Variants of a nanobody against thioredoxin

The nanobody covered a largely nonpolar surface of thioredoxin, where the helix that begins at the active site lies beside an exposed strand, neighbouring loops and part of the C-terminal helix. All structures and outcomes described here were computed predictions, and none was measured.

Target sequence: MSLKFTDENFEQEVIKADTLVLVDFYADWCGPCKMMAPVIDELSSDFEGTIKVGKLNVDNSPATSSKYKVMTIPTLLFIKNGEVVDTIIGVVPKATLVEKINSFK

Starting nanobody sequence: EVQLVESGGGLVQPGGSLTLSCAASGSTFISYAMAWYRQAPGKKRELVAGIFDDDYTFYMDSVKGRFTISRDNAKNSVYLQMNSLRAEDTAVYYCAAFYIATYSTPGLYEYWGQGTLVTVSS

Backbone model:
């Protein structure tokens, strides 16, 4: 099960994290976002204890979405040491995400 | 632009089987992740199964072990083998294609078929 990131916990759980954090920006109305949900859940399980993997609902957390200028969904942000180190917009295979995660660990 | 045409829907008894097909045209099929969605009367459209270009697949919990998604890149087609059908599987089934993001190209395109009706009734 992936982590839940919100406007309320983003600073503590993502910005101040001492690991790489992968954040999936989504909305309940977004068809392609649903394709990514099982991929994100598997990555969270596969990398438990190594990196943080979670999702942020843009309708419920508009401040964070606005801060990172997320204008289309799904958008995946890779954040390390409080800084965005990579961005992927759209549907992406699990294998690609695994390669990307390993490159930043 | 990608056009998607579903086929294979119909009336089937509980416990029966159907194979849905979705033919894609108009673009490079390998560049897309493919999925089946369904919408039962009065319900929201829900994801049933998906398959990526590397054959990574996933299924909603209620269809695991009963449904199998597959793709044939030579025929630009995706299939859904539905076994052990139940009344709750009754729905319009939609094929969807989602452009796969690359490091230099965002995945912003999505395409949907018109749907094919599956009715499971005794």
């Amino acid at each position: 099960m992936s982590l839940k990131f919100t406007d309320e916990n983003f600073e503590q759980e993502v910005i101040k994290a001492d690991t790489l954090v992968l954040v999936d920006f989504y909305a309940d109305w977004c068809g392609p976002c649903k394709m990514m949900a099982p991929v994100i859940d598997e990555l969270s399980s596969d990398f438990e204890g190594t990196i943080k993997v979670g999702k942020l609902n843009v309708d419920n957390s508009p401040a964070t979405s606005s801060k990172y200028k997320v204008m289309t969904i799904p958008t995946l942000l890779f954040i390390k040491n409080g800084e965005v180190v990579d961005t992927i917009i759209g549907v992406v295979p699990k294998a690609t995400l695994v390669e990307k995660i390993n490159s930043f660990k | 632009e990608v056009q998607l045409v579903e086929s294979g829907g119909g009336l089937v008894q509980p416990g029966g089987s159907l194979t849905l097909s979705c033919a894609a045209s108009g673009s490079t099929f390998i560049s897309y992740a493919m999925a089946w969605y369904r919408q039962a009367p009065g319900k929201k459209r829900e994801l049933v199964a998906g398959i990526f270009d590397d054959d990574y697949t996933f299924y909603m919990d209620s269809v695991k072990g009963r449904f199998t998604i597959s793709r044939d890149n030579a025929k630009n087609s995706v299939y859904l083998q539905m076994n052990s059908l139940r009344a709750e599987d009754t729905a319009v089934y939609y094929c969807a294609a989602f452009y796969i993001a690359t490091y230099s190209t965002p995945g912003l395109y999505e395409y949907w078929g018109q749907g094919t009706l599956v009715t499971v009734s005794s």

In the starting model, the binder's framework and all three CDRs gathered around target M35, while CDR3 also made backbone hydrogen bonds to target I89 and V91. Each variant was compared with the reference, meaning the best design up to that point, which was initially the starting nanobody.

1. In the F98L variant, the predicted interaction with the target was weakened. F98, in the binder's CDR3, had rested against target G31, P32, M35 and V91. Leucine is also hydrophobic, but it may have been too small to span these residues as the ring did. The variant could not be placed on the target with confidence, so its own contacts were unknown.

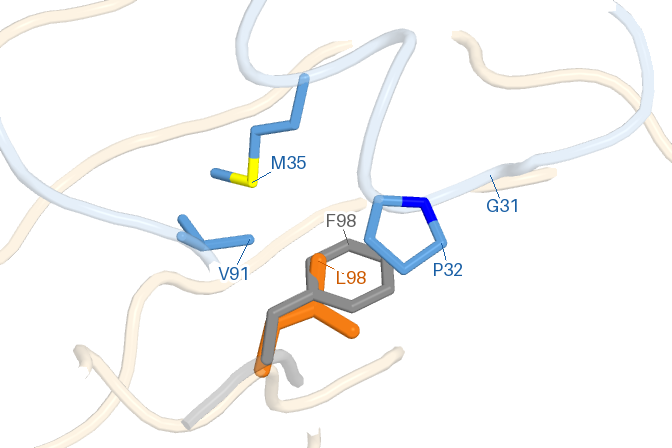
The F98L swap beside target G31, P32, M35 and V91, with the old side chain in gray, the new one in orange and target residues in blue. Dashes in these pictures mark polar contacts in a single prediction; the text counts only contacts that most of the models share.

2. Predicted binding to the target, given A101R, dropped. The backbone of A101, in CDR3, had been hydrogen bonded to that of target V91. Such a bond holds two chains close together, which may have left little room for a long, charged arginine. No reliable bound arrangement emerged to confirm this.

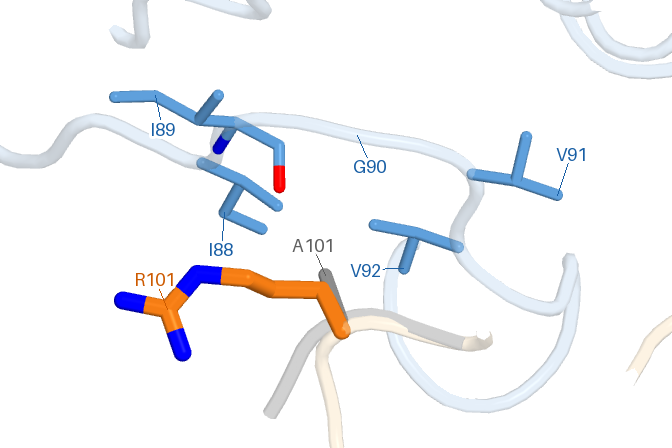
The A101R swap beside the target stretch from I88 to V92.

3. On this prediction, A35F would make binding weaker. The methyl group of binder A35, in CDR1, already reached target M35, so a phenyl ring probably crowded the site despite its suitably nonpolar chemistry. How the variant would sit on the target remained uncertain.

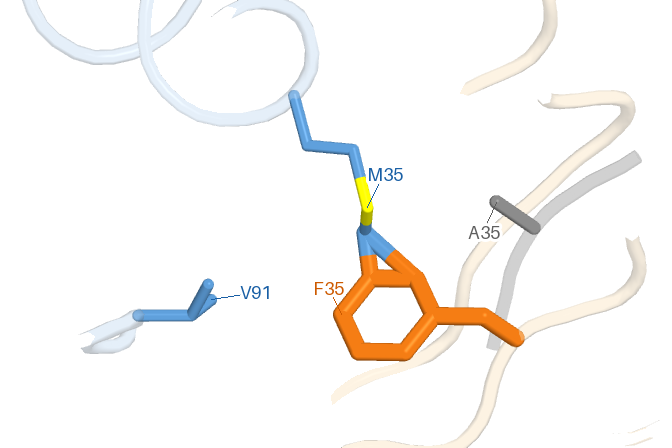
The binder's A35F swap, with target M35 and V91.

4. In the D53Y variant, the modelled interaction was weakened. D53, in CDR2, had only grazed target P93, and the tyrosine variant gave no dependable complex. The bulky ring may have disturbed the loop, but so faint an original contact explained little.

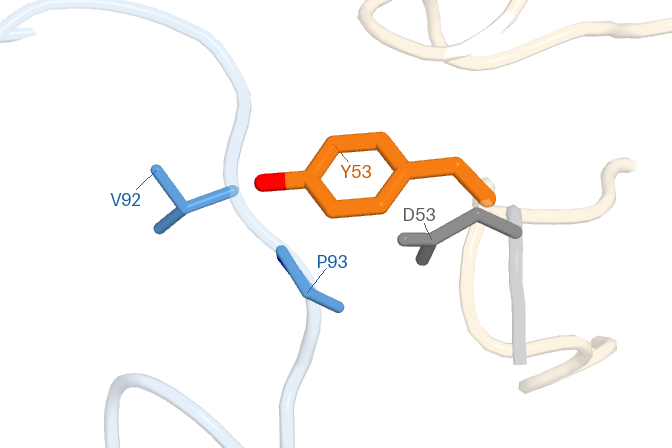
The D53Y swap near target V92 and P93.

5. Given Y56S, computed binding rose, and this variant became the reference. Y56, in CDR2, had lain against target V39, E42 and K94 and formed a hydrogen bond to E42, whereas serine merely brushed P93. Elsewhere, binder A33, Y37 and A101 gained packing against target M35, K34 and G90, respectively. Binder I100 lost its contact with target P93, and binder P106 and G107 lost theirs with I89. Removing the ring may have let the nanobody settle more favorably, suggesting that a side chain can be well connected and still be a hindrance.

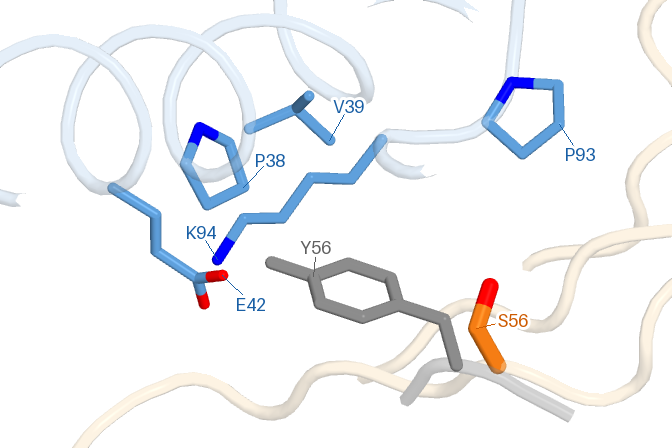
The Y56S swap, with target P38, V39, E42, P93 and K94.

6. On this prediction, D53N would make binding much the same, and the reference was kept. Asparagine, similar in shape to aspartate but uncharged, made the same glancing contact with target P93. Binder P106 and G107 regained their contacts with target I89, while binder Y37 lost its packing against K34. The charge at position 53 appeared to matter little.

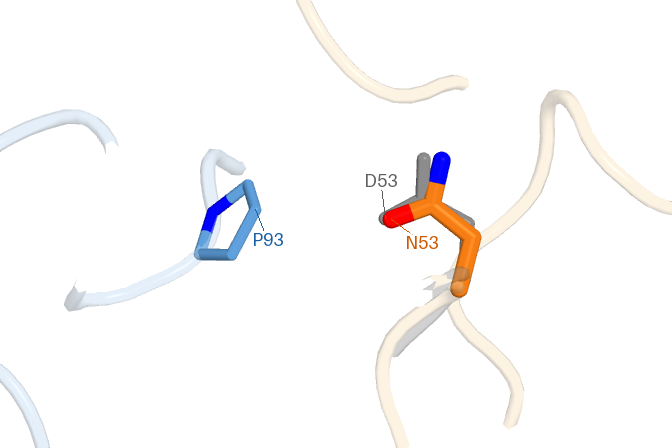
The D53N swap near target P93.

7. In the A35S variant, the predicted interaction was essentially preserved, and the swap was not carried forward. In this reference the binder's alanine touched target M35 only lightly, and serine did likewise, although binder Y37 again lost its packing against target K34. Taken with A35F, the result suggested that small size mattered more here than polarity.

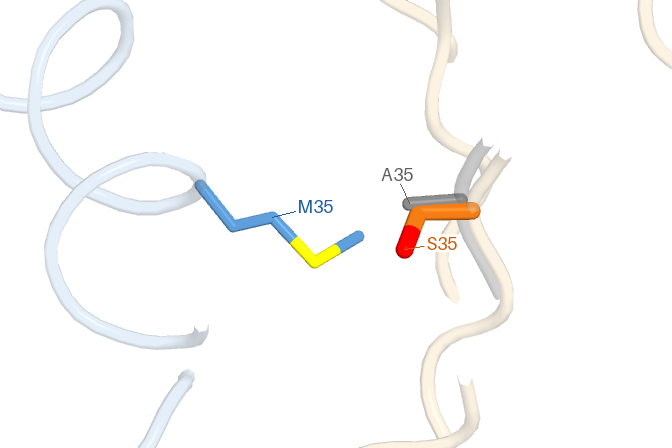
The binder's A35S swap beside target M35.

8. Modelled binding, given F98I, dropped sharply. The phenylalanine had covered target G31, P32, M35 and V91, and with isoleucine no trustworthy placement was found. Isoleucine branches close to the backbone and has no flat face, so it was probably a poor match for the shallow surface that glycine and proline present.

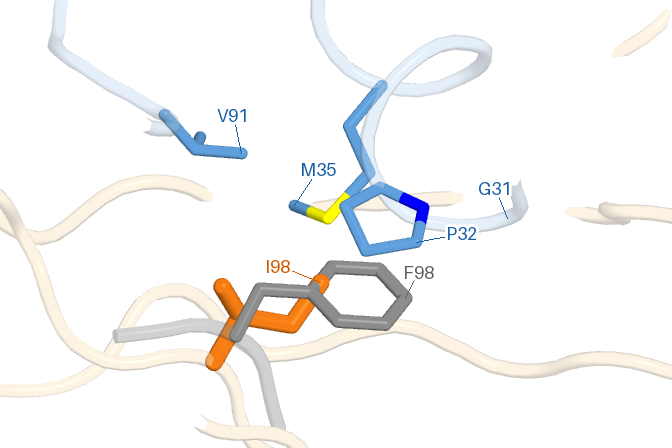
The F98I swap, with target G31, P32, M35 and V91.

9. On this prediction, F52L would make binding far weaker. F52, in CDR2, had bridged M35 and V39 on the target helix and V92 and P93 on the adjacent loop. The leucine variant had no well-defined position on the target. Its shorter side chain plausibly could not fill the nonpolar space between helix and loop.

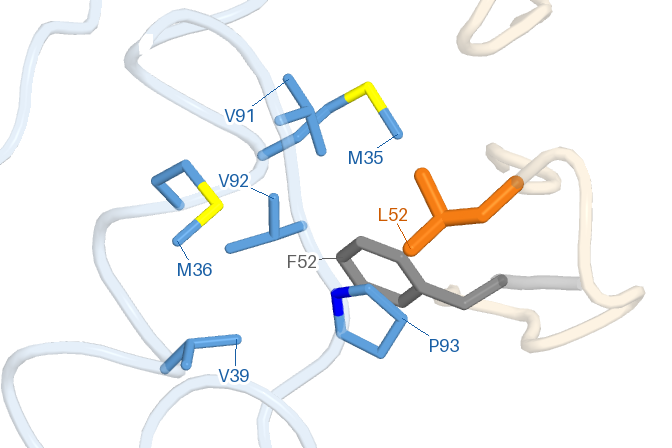
The F52L swap among target M35, M36, V39, V91, V92 and P93.

10. In the F52N variant, the computed interaction was greatly weakened. A small polar amide replaced the ring that had contacted target M35, V39, V92 and P93, and the complex could not be modelled reliably. Burying an amide among side chains that offer it no good hydrogen bond partners is generally costly, which may have compounded the loss of volume.

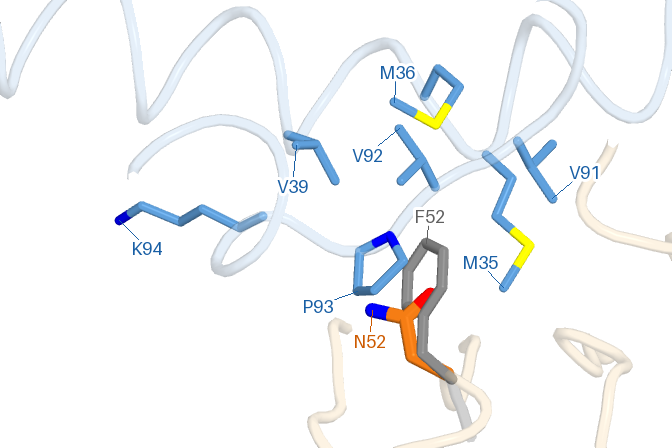
The F52N variant laid onto the reference's pose, with target residues including M35, V39, V92 and P93.

11. Given F52M, predicted binding fell steeply. Methionine comes fairly close to phenylalanine in size and hydrophobicity, yet it yielded no convincing fit against target M35, V39, V92 and P93. This pointed to a need for the ring's rigid, flat shape as well as its nonpolar character.

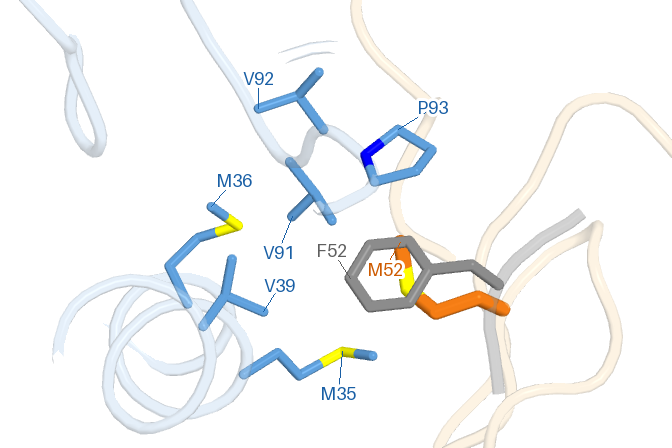
The F52M swap among target M35, M36, V39, V91, V92 and P93.

12. F52G was predicted to make binding much weaker. Glycine removed the side chain that had joined the target's helix and loop, and the binding geometry became uncertain. An unfilled space and a more flexible CDR2 were both likely consequences. The reference retained F52.

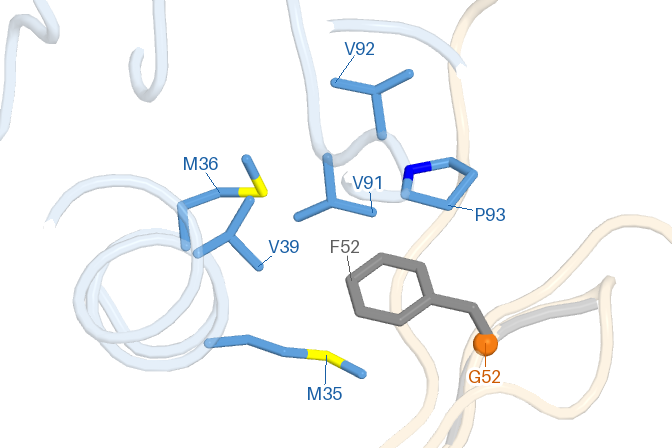
The F52G variant superimposed on the reference's pose, with target residues including M35, V39, V92 and P93.

13. In the F98W variant, the modelled interaction was severely weakened. Tryptophan kept an aromatic face where phenylalanine had met target G31, P32, M35 and V91, but no credible complex resulted. Aromatic character alone was evidently insufficient, and the double ring was probably too large for the space.

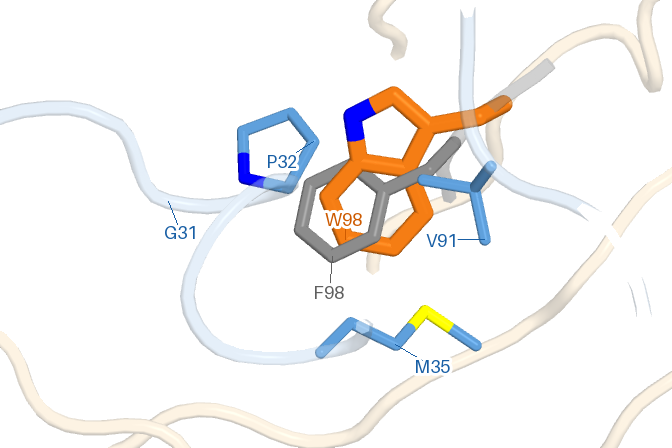
The F98W swap, with target G31, P32, M35 and V91.

14. Computed binding, given Y103E, rose, and the swap joined Y56S in the reference. Y103, in CDR3, had lain against target K100 in the starting design but by this stage had no consistent contact. Glutamate formed a salt bridge with that lysine. Binder P106 and G107 also recovered their packing and backbone hydrogen bond, respectively, with target I89, while binder A101 lost its packing against G90. Because the same I89 contacts had returned with D53N to no net benefit, the charge pair was the likelier source of the gain.

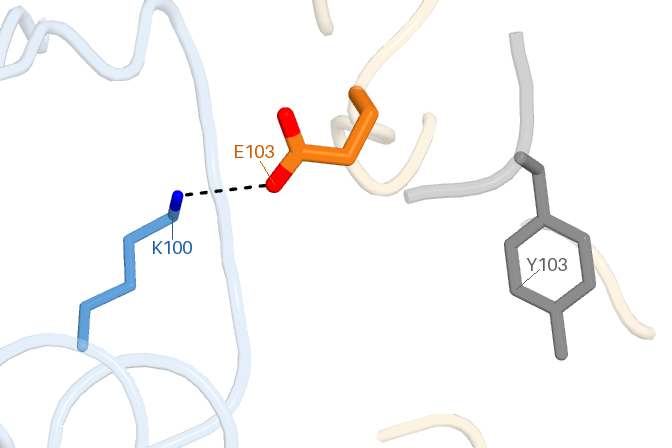
The Y103E swap beside target K100, with the previous binder laid onto the new pose.

15. On this prediction, L108G would make binding weaker, and leucine was retained. In the reference, this CDR3 side chain rested on target T72, whereas glycine only skimmed T72 and G90. Binder Y37 also lost its packing against target K34. The cost probably came from the missing nonpolar contact, perhaps together with a looser loop.

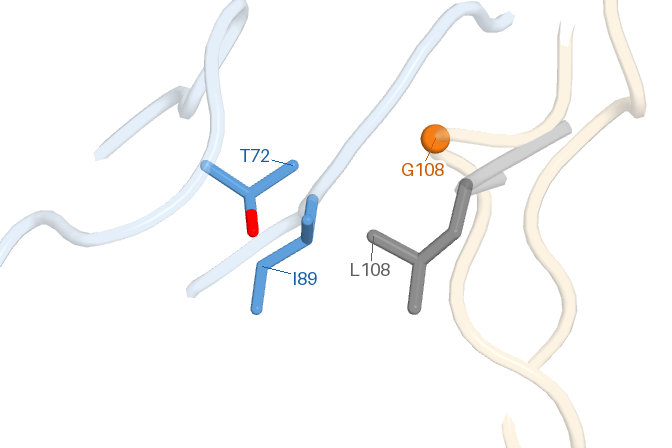
The L108G swap, with target T72 and I89.

16. In the Y99L variant, the predicted interaction was strengthened, and the swap was carried forward. Tyrosine and leucine alike made only marginal contact with target V91, but their CDR3 neighbours gained packing, I100 against target P93 and A101 against G90. The benefit therefore seemed indirect, with leucine allowing the adjoining part of the loop to lie closer to the target.

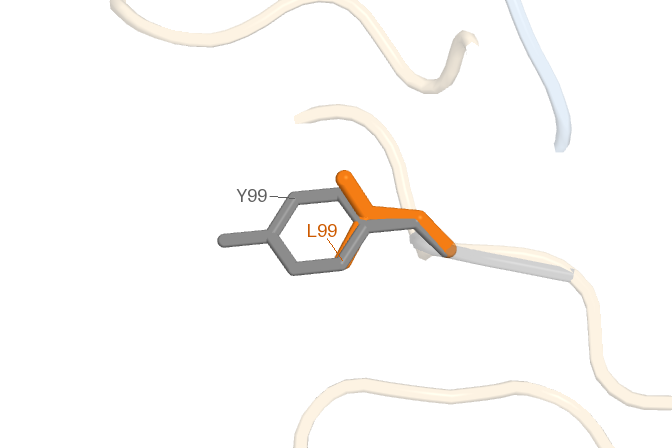
The Y99L swap, with no target residue near enough to be drawn.

17. Given Y109E, modelled binding rose, making this variant the reference. Neither residue at this CDR3 position made a sustained contact with the target, and the only change elsewhere was that binder F98 lost its packing against target V91. The contacts did not explain the improvement.

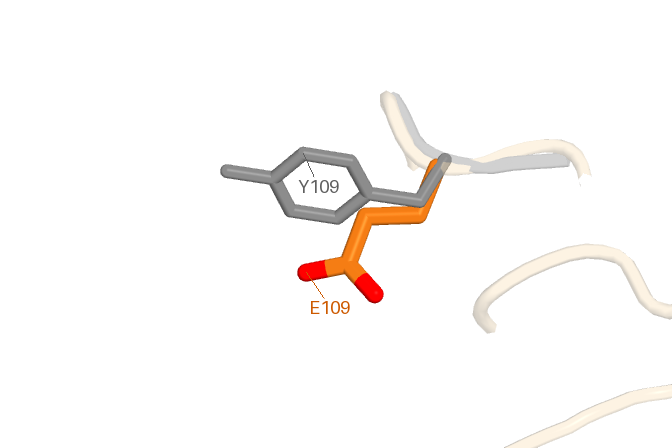
The Y109E swap, with no target residue close enough to appear.

18. On this prediction, F98S would make binding far weaker, and the reference stood. The ring had covered target G31, P32 and M35, while serine scarcely reached M35 and V91. Binder Y37 lost its hydrogen bond to the backbone of target G31, and binder D54 and A101 lost their packing against P93 and G90. A new backbone hydrogen bond from binder G107 to target V91, and packing of binder L108 against I89, did not compensate. The spread of these changes suggested that F98 helped to seat the surrounding interface.

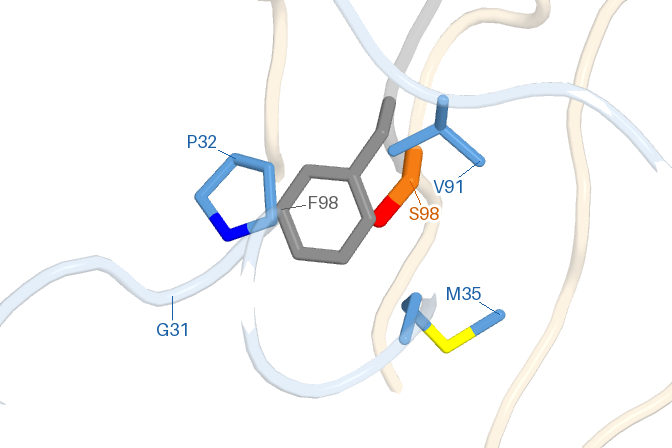
The F98S swap, with target G31, P32, M35 and V91.

The best design of the series carried Y56S + Y99L + Y103E + Y109E. Its predicted binding was far better than that of the starting nanobody, and its interface was modelled with confidence.

Final nanobody sequence: EVQLVESGGGLVQPGGSLTLSCAASGSTFISYAMAWYRQAPGKKRELVAGIFDDDSTFYMDSVKGRFTISRDNAKNSVYLQMNSLRAEDTAVYYCAAFLIATESTPGLEEYWGQGTLVTVSS

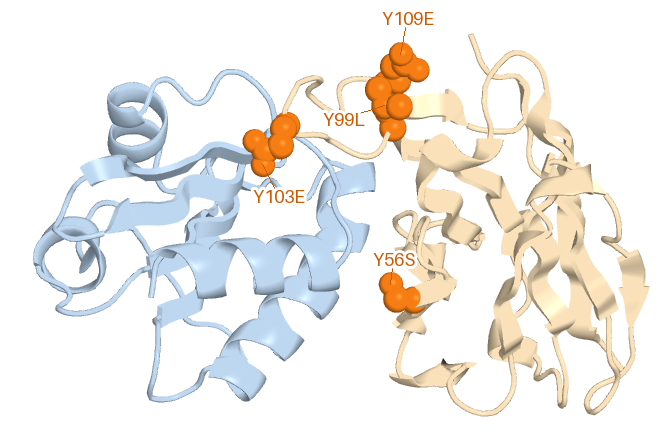
The whole final complex, with thioredoxin in pale blue, the nanobody in pale orange and the side chains that differ from the start as orange spheres.

Against this face of thioredoxin, the predictions favored a binder built around phenylalanines at positions 52 and 98. F52 lay between target M35, V39, V92 and P93, and F98 covered target G31, P32 and M35. Every replacement tried at either position lowered predicted binding, including the hydrophobic ones. Framework residues Y37, L47 and F58 lined the target helix from G31 to P38, although their importance was not tested by swaps.

Around this core, the predictions favored a CDR3 lying close to the target, with backbone hydrogen bonds from binder A101 and G107 to target V91 and I89, a leucine at 108 against target T72 and a glutamate at 103 opposite target K100. They also preferred serine at binder position 56, leucine at 99 and glutamate at 109 to the starting tyrosines, apparently for reasons other than direct contact by the new side chains. The changes they disfavored were altering either phenylalanine, removing the side chain at 108, and placing bulky residues at binder positions 35, 53 and 101, where small side chains fared better.